A review of antibody designs against an Actinomycetes ferredoxin subunit

This site asks a binder to handle charged and greasy surfaces side by side. Aspartates and glutamates, which are costly to strip of water without a polar partner, lie next to a loop displaying tyrosine, leucine and histidine. The target is the ferredoxin subunit of a non-heme iron oxygenase from Actinomycetes, and the binder is an antibody Fv. All structures and effects on binding described here are computed, and none has been measured.

Target sequence: MSLLPAAQLADLVEGEPHAVTVGDTDVVLVKIENEIHCIRDLCSHGQVPLSEGDVDLDDCTIECYLHGSAFDLRTGVPTCLPATEPVSIYPTKVEGETVLVELPEQGDNA

Starting Fv: VH: EVQLQQSGPELEKPGASVKISCKASGYKFTSRIINWVKQSNGKSLEWIGNIFTRSGGTSYNQKFKGRATLTVDKSSSTAYMQLKSLTSEDSAVYYCARIRRRRLLLLYWGQGTTLTVSS VL: DIQMTQSPASLSASVGETVTITCRASKNIEDYLAWYQQKQGKSPQLLVYNANELLEGVPSRFSGSGSGTQFSLKINSLQPEDFGSYYCQHTEDAILTFGGGTKLEIK

Folding the sequences together gives this model.
Amino acid sequence: MSLLPAAQLADLVEGEPHAVTVGDTDVVLVKIENEIHCIRDLCSHGQVPLSEGDVDLDDCTIECYLHGSAFDLRTGVPTCLPATEPVSIYPTKVEGETVLVELPEQGDNA
Amino acid sequence: EVQLQQSGPELEKPGASVKISCKASGYKFTSRIINWVKQSNGKSLEWIGNIFTRSGGTSYNQKFKGRATLTVDKSSSTAYMQLKSLTSEDSAVYYCARIRRRRLLLLYWGQGTTLTVSS
Amino acid sequence: DIQMTQSPASLSASVGETVTITCRASKNIEDYLAWYQQKQGKSPQLLVYNANELLEGVPSRFSGSGSGTQFSLKINSLQPEDFGSYYCQHTEDAILTFGGGTKLEIK
């Protein structure tokens, strides 16, 4: 597990997806209140970027633009069909003005 | 009311470039994908590409890749399609279209921009 | 890319007749299919989505059917305002393709 810089805190706007590539992983950051959620930027059903979809602040979900699958930003679990497979989530940390994301190291088990 | 207002007709010579604008109103501009569609001779529809208005990310029909460039200006809620190295086969009506919400359903269309390329 | 084959390319019919337009996809697209109507001199207008769901305000004489690779748009009891061009389009993936269109003309 590696803690990598992903974004500046000032660049995150409440409820707006922020796409970034961290290491070799495409992720989307979503700031909701005082929490920063990080989910892999790939819908498990449509295989398109989740960062181009809609965030629901009340449900804490992100909805894919292609077929309307939605995922809980806290768990990565789909909340709306047609997706049935979860999407990876990653812990975040704020150090100073920098948002860091904890990603698996390049290793034997991906 | 959602509206897409395109720039006016264009007359160009072969080898030139053109940039067509599409000004959006009646919704949050960064919330929906804008697609561009070519219609040749009042019949065949060809998807040129789309642009994600929040990120500026683009996807293109392979046929237009390298010649078409899609951009947005968030401050003016305007999408642009630039087409370079024009030939007479580029003479067509060009539409911008916004998706409904999901499934890439093209619900709102601009009025079209006629491009004529002749020597 | 998913290829959409639409037929016929043109069709002549009289008011009151029933016509059917077909669209075939090069791969299974489930029910991810839309139909558009374009009247002369106008922009295309969404008519049917999800293969068989009519957009609000579309007359019930229109019906869409099919799934997988074979789809149809049927227009019962043609009215003068139904003449124009019709296009299918898949919504299966992020690369959009249209059928070649069907021009429906008054006989």

Binder residues carry H: for the heavy chain or L: for the light chain, while target residues have no prefix. Numbering runs sequentially along each chain. Every design is built from and compared with the reference, meaning the best design so far.

In the starting model, CDR-H1 and CDR-H3 form salt bridges with E16, D54 and E63, and CDR-H2 meets P17 and the stretch from S51 to G53. Heavy and light chain loops converge on Y65, L66 and H67.

Design 1. The swap H:R101Y, in CDR-H3, is expected to reduce affinity. The arginine forms salt bridges with D54 and E63, whereas the tyrosine variant cannot be placed reliably on the target. A neutral ring probably makes a poor substitute for a positive charge between carboxylates.

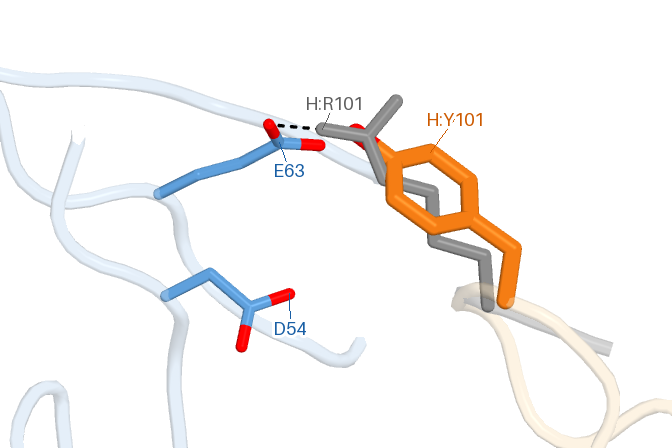
H:R101Y beside D54 and E63, with the old side chain in gray, the new one in orange and target residues in blue. In every panel, a dashed line is a polar contact in that particular model; a bond that most other predictions lack is treated as absent in the text.

Design 2. Together, H:S31Y, H:R101K, L:Y32F and L:D93Y are expected to reduce affinity sharply. In the reference, H:S31 in CDR-H1 grazes D54, L:Y32 in CDR-L1 rests on H67, and L:D93 in CDR-L3 brushes L66. The variant has no dependable binding geometry. Lysine keeps the charge of H:R101 without its broad hydrogen-bonding head, but crowding by the new tyrosines could equally be responsible.

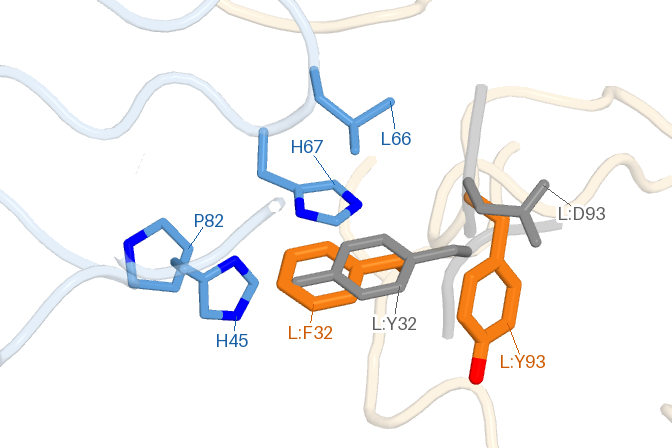
L:Y32F and L:D93Y with H45, L66, H67 and P82.

Design 3. With H:S31N, H:R54K and H:L104Q, a large drop in affinity is expected. H:R54 in CDR-H2 normally lies against P17 and hydrogen-bonds to the backbone of S51, E52 and G53, while H:L104 in CDR-H3 covers Y65 and L66. The model no longer settles on an interface. Lysine may be unable to span that backbone, and glutamine is less suited to a greasy patch; the swap beside D54 cannot be judged separately.

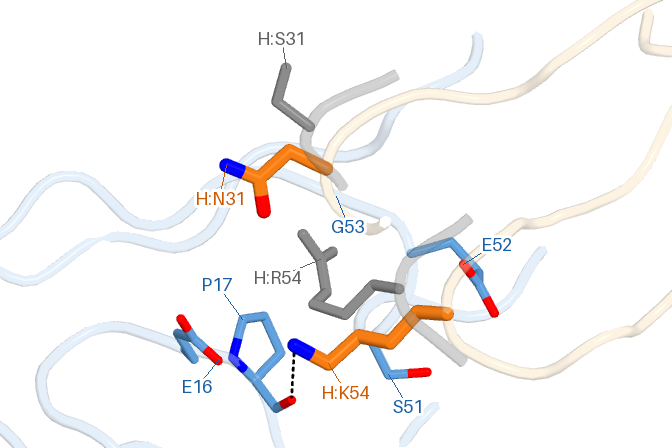
H:R54K and H:S31N with E16, P17, S51, E52 and G53.

Design 4. Combining H:S31E, H:R54F, H:R101Y and H:R102L is expected to reduce affinity greatly. H:R102 in CDR-H3 ordinarily pairs with E63 and leans on G68. The swaps remove it along with the arginines facing S51 to G53 and D54, and add an acid near D54. The variant's placement is uncertain, plausibly because so much charge complementarity disappears.

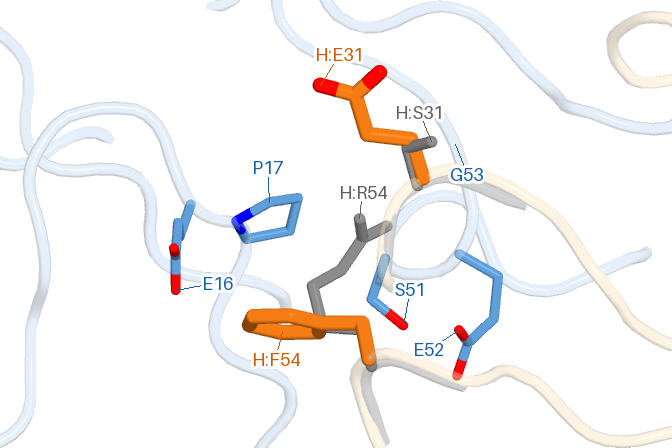
H:R54F and H:S31E laid onto the reference pose, with E16, P17, S51, E52 and G53.

Design 5. For H:F52Y, H:R54I and L:A94G, the expected result is much lower affinity. H:F52 in CDR-H2 sits against E52 and Y65, and L:A94 in CDR-L3 only skims Y65 and L66. No trustworthy complex emerges. Isoleucine cannot donate the side-chain hydrogen bonds of H:R54, which makes it a reasonable suspect, though an unproven one.

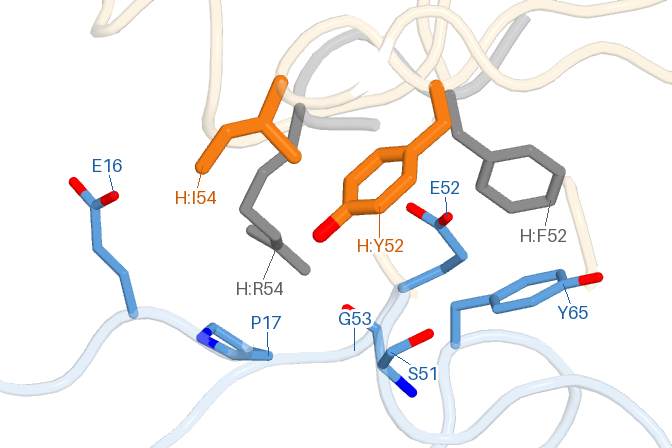
H:R54I and H:F52Y laid onto the reference pose, with E16, P17, S51 to G53 and Y65.

Design 6. The swap H:R103M, in CDR-H3, is expected to enhance affinity. Both residues make backbone-to-backbone hydrogen bonds with Y65 and L66 and rest on H67, and methionine also contacts L66 through packing. This arginine has no salt bridge to lose, so an uncharged residue may simply sit more comfortably against the loop. This design becomes the reference.

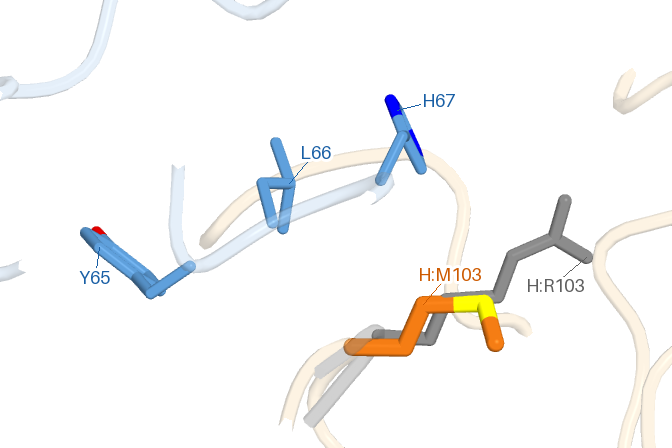
H:R103M with Y65, L66 and H67.

Design 7. With L:E92Y, in CDR-L3, affinity is expected to stay about the same. Glutamate and tyrosine both hydrogen-bond to H67 through the backbone, which probably explains why such different side chains fare alike. The swap is not kept.

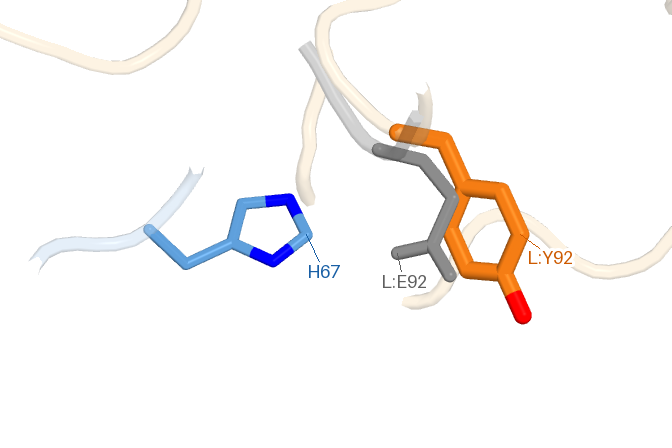
L:E92Y next to H67.

Design 8. The combination of H:G57R, H:M103G, H:L107A and L:N52D is expected to enhance affinity. Where glycine made no lasting contact, H:R57 reaches from CDR-H2 to lie on P49 and E52 and form a salt bridge with E52. H:G103 gives up the methionine packing but keeps the backbone bonds to Y65 and L66. The swaps at H:107 in CDR-H3 and L:52 in CDR-L2 have no steady contact before or after. The new salt bridge is an attractive explanation, although it is not isolated. All four swaps enter the reference.

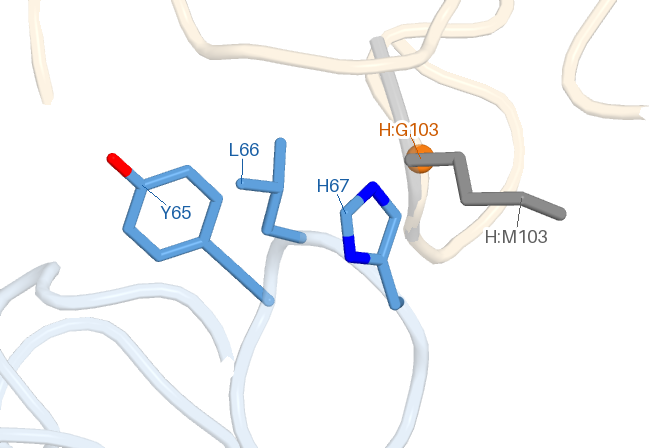
H:M103G with Y65, L66 and H67.

Design 9. Making H:S31N, H:F52Y, H:G103S and L:Y32W is expected to reduce affinity substantially. H:N31 still grazes D54, L:W32 still rests on H67, and H:Y52 adds a hydrogen bond to Y65. H:R101 also gains a salt bridge with D54, and H:R102 a backbone bond with G68. However, H:S103 lacks the backbone bond to L66, and H:R57 loses both P49 and its salt bridge with E52. Those losses may outweigh the gains, showing that added hydrogen bonds need not improve the whole interface.

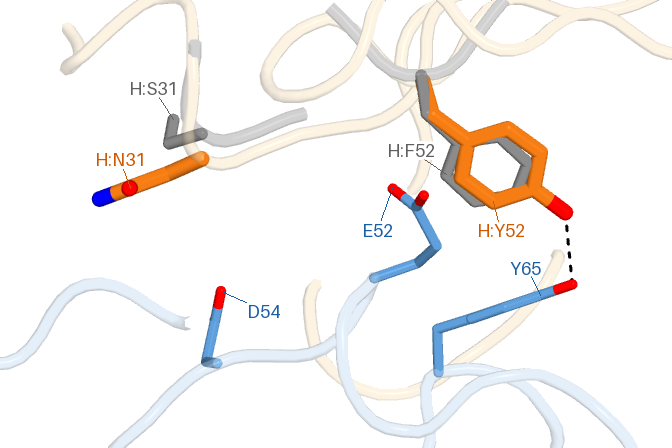
H:F52Y and H:S31N with E52, D54 and Y65.

Design 10. Lower affinity is expected from H:L104I, L:Y32F and L:E92D. Each swap is conservative and preserves its contacts: H:I104 covers Y65 and L66, L:F32 lies on H67, and L:D92 keeps the backbone bond to H67. The contacts do not explain the decline.

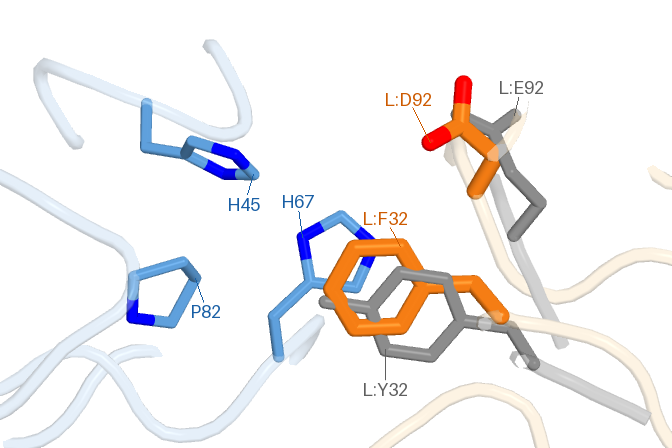
L:Y32F and L:E92D with H45, H67 and P82.

Design 11. On its own, L:D93V is expected to reduce affinity. Aspartate and valine both make only glancing contact with L66, so the extra hydrophobicity brings no real packing. Aspartate may help shape CDR-L3, but the contacts reveal no cause.

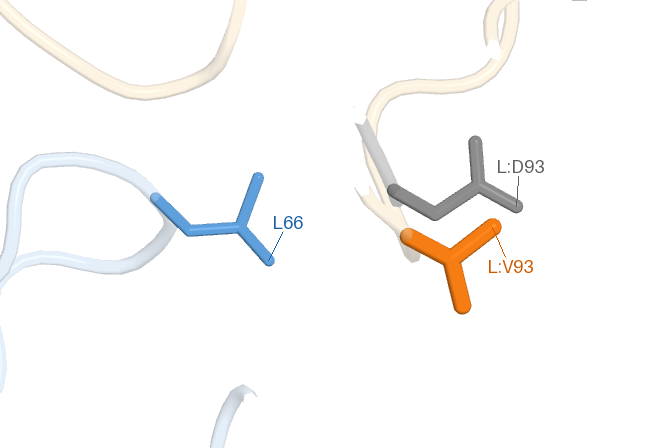
L:D93V near L66.

Design 12. The swaps H:I33Y, H:F52N, H:R54Y and H:R102Y bring a steep fall in expected affinity. In the reference, H:I33 in CDR-H1, H:F52 and H:R102 all lean on Y65. H:R102 also pairs with E63, and H:R54 bonds to the backbone of S51 and G53. The variant lacks a credible pose, perhaps because it disturbs the packing around Y65 and these polar anchors at once.

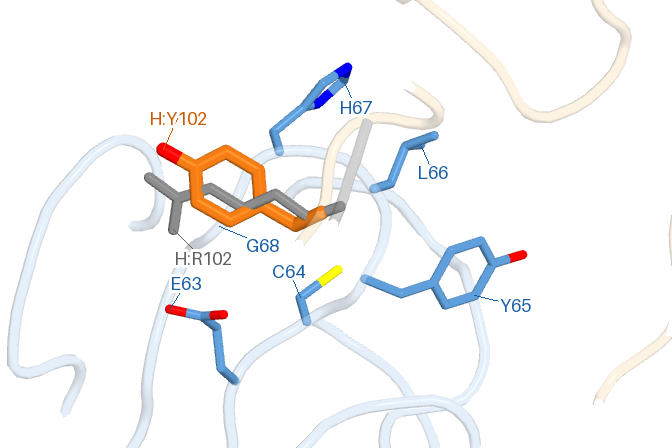
H:R102Y with the target stretch from E63 to G68.

Design 13. Together, H:L104I, H:L105Q and L:Y32F are expected to enhance affinity. H:I104 remains on Y65 and L66, L:F32 touches H45 as well as H67, and H:105 in CDR-H3 makes no steady contact as either residue. H:R101 gains a salt bridge with D56 and H:R102 a backbone bond with G68, while H:R57 leaves P49 and H:G103 loses its bond to L66. Design 10 shares H:L104I and L:Y32F, so the difference lies in adding H:L105Q, retaining L:E92, or both. Glutamine might act indirectly by adjusting the loop. These three swaps carry into the new reference.

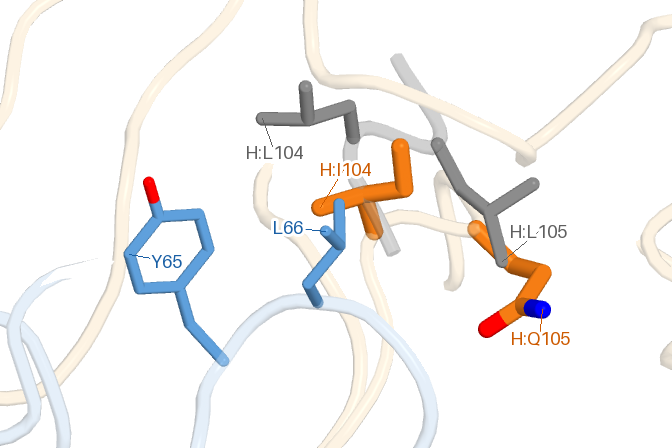
H:L104I and H:L105Q with Y65 and L66.

Design 14. Introducing H:R32L, H:S55D, H:R101D and L:F32P is expected to reduce affinity severely. H:R32 in CDR-H1 had paired with D54, H:S55 in CDR-H2 had hydrogen-bonded to E52, and H:R101 had bridged D56 and E63. The model cannot dock the variant with any certainty. Aspartates facing target acids probably repel them, and proline removes the aromatic ring that lay against H45 and H67.

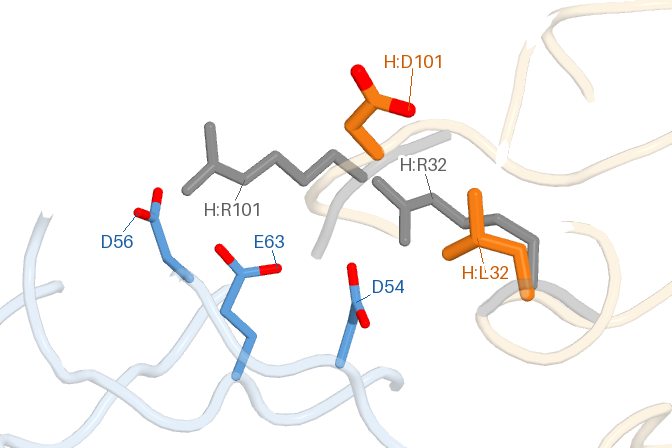
H:R101D and H:R32L laid onto the reference pose, with D54, D56 and E63.

Design 15. With H:R32V, H:F52Q, H:R54N and H:R101S, expected affinity falls far below that of the reference. The swaps remove the positive partners of D54, D56 and E63, the ring against Y65, and the long reach to the S51 and G53 backbone. No well-defined complex results. Short polar side chains probably cannot stand in for arginine, although the individual effects are unknown.

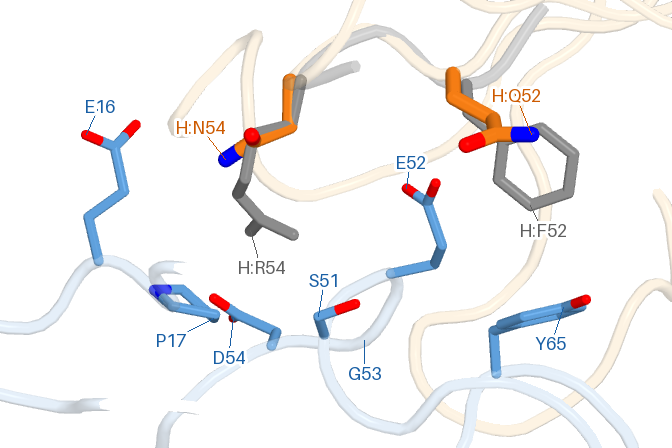
H:R54N and H:F52Q laid onto the reference pose, with E16, P17, S51 to D54 and Y65.

Design 16. The set H:R54F, H:R57Y, H:R101Y and L:E92I is expected to reduce affinity by a wide margin. Aromatic rings replace the arginines serving S51 and G53, E52, and D56 and E63, and the binding mode becomes uncertain. Since L:92 meets H67 through its backbone and tolerated tyrosine, the heavy chain swaps are the likelier cause.

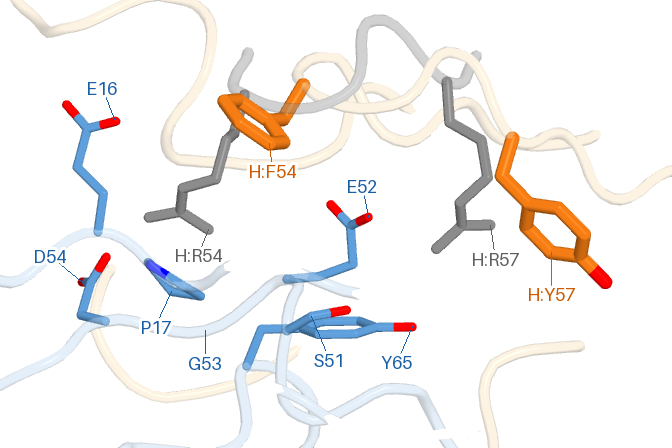
H:R54F and H:R57Y with E16, P17, S51 to D54 and Y65.

Design 17. From H:T30V, H:I99V, H:R101E and H:I104Q, a large loss of affinity is expected. The valines, in CDR-H1 and CDR-H3, give up faint contacts with E16 and Y65 respectively. H:E101 makes no lasting contact where arginine bridged D56 and E63, and H:Q104 leaves Y65 and merely brushes L66. H:R57 regains P49, but H:R102 loses its bond to G68. Charge reversal and poorer hydrophobic packing probably both contribute.

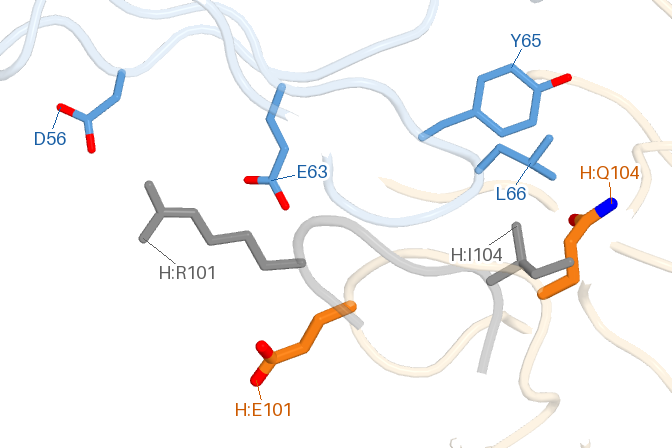
H:I104Q and H:R101E with D56, E63, Y65 and L66.

Design 18. The swaps H:K28T, H:I34M and H:F52K are expected to reduce affinity. In CDR-H1, threonine drops the lysine's light touch on E14, G15 and E16, and H:34 has no steady contact either way. H:K52 stays against E52 without forming a salt bridge and loses Y65, while H:R102 loses its bond to G68. Positive charge here seems a poor trade for aromatic packing, though the swap is not tested alone.

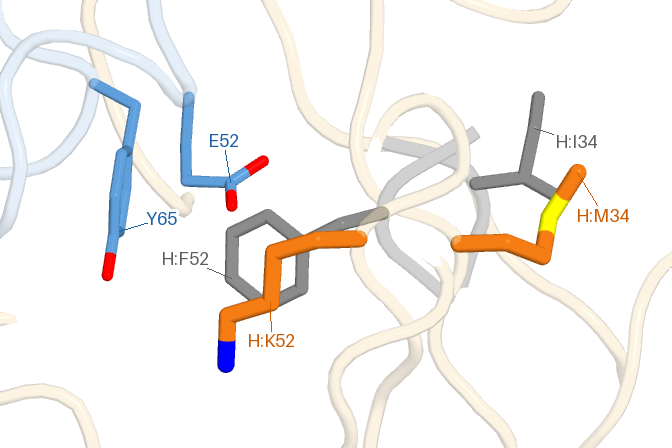
H:F52K and H:I34M with E52 and Y65.

Design 13 is the best overall, with a confidently modelled interface and much higher predicted affinity than the starting Fv. It carries H:G57R, H:R103G, H:L104I, H:L105Q, H:L107A, L:Y32F and L:N52D.

Final Fv: VH: EVQLQQSGPELEKPGASVKISCKASGYKFTSRIINWVKQSNGKSLEWIGNIFTRSGRTSYNQKFKGRATLTVDKSSSTAYMQLKSLTSEDSAVYYCARIRRRGIQLAYWGQGTTLTVSS VL: DIQMTQSPASLSASVGETVTITCRASKNIEDFLAWYQQKQGKSPQLLVYNADELLEGVPSRFSGSGSGTQFSLKINSLQPEDFGSYYCQHTEDAILTFGGGTKLEIK

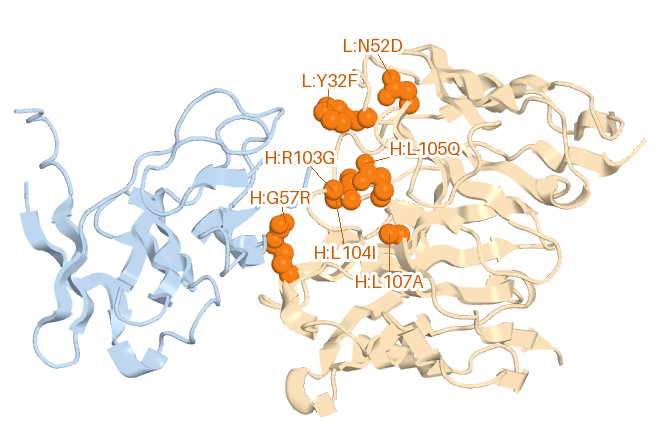
The final complex, with the target in pale blue, the binder in pale orange and side chains that differ from the start as orange spheres.

The predictions favor arginines placed where they have specific partners: H:R32 at D54, H:R57 at E52, H:R101 at D56 and E63, and H:R54 along the backbone of S51 and G53. H:R102 lies against E63 and G68, and the small hydroxyl of H:S55 serves E52. Every design that replaces H:R54 or H:R101 fares worse, although only H:R101Y is tested alone.

Around Y65, L66 and H67, the predictions favor nonpolar side chains and backbone hydrogen bonds. H:I33, H:F52 and H:I104 surround Y65, H:I104 also covers L66, and L:F32 meets H45 and H67. H:103 and L:92 contribute through their backbones, with methionine or glycine preferred to arginine at H:103, and glutamate or tyrosine acceptable at L:92.

The models argue against acids facing the target's carboxylates, aromatic or short replacements for the anchoring arginines, polar replacements in the packing around Y65, and valine at L:93.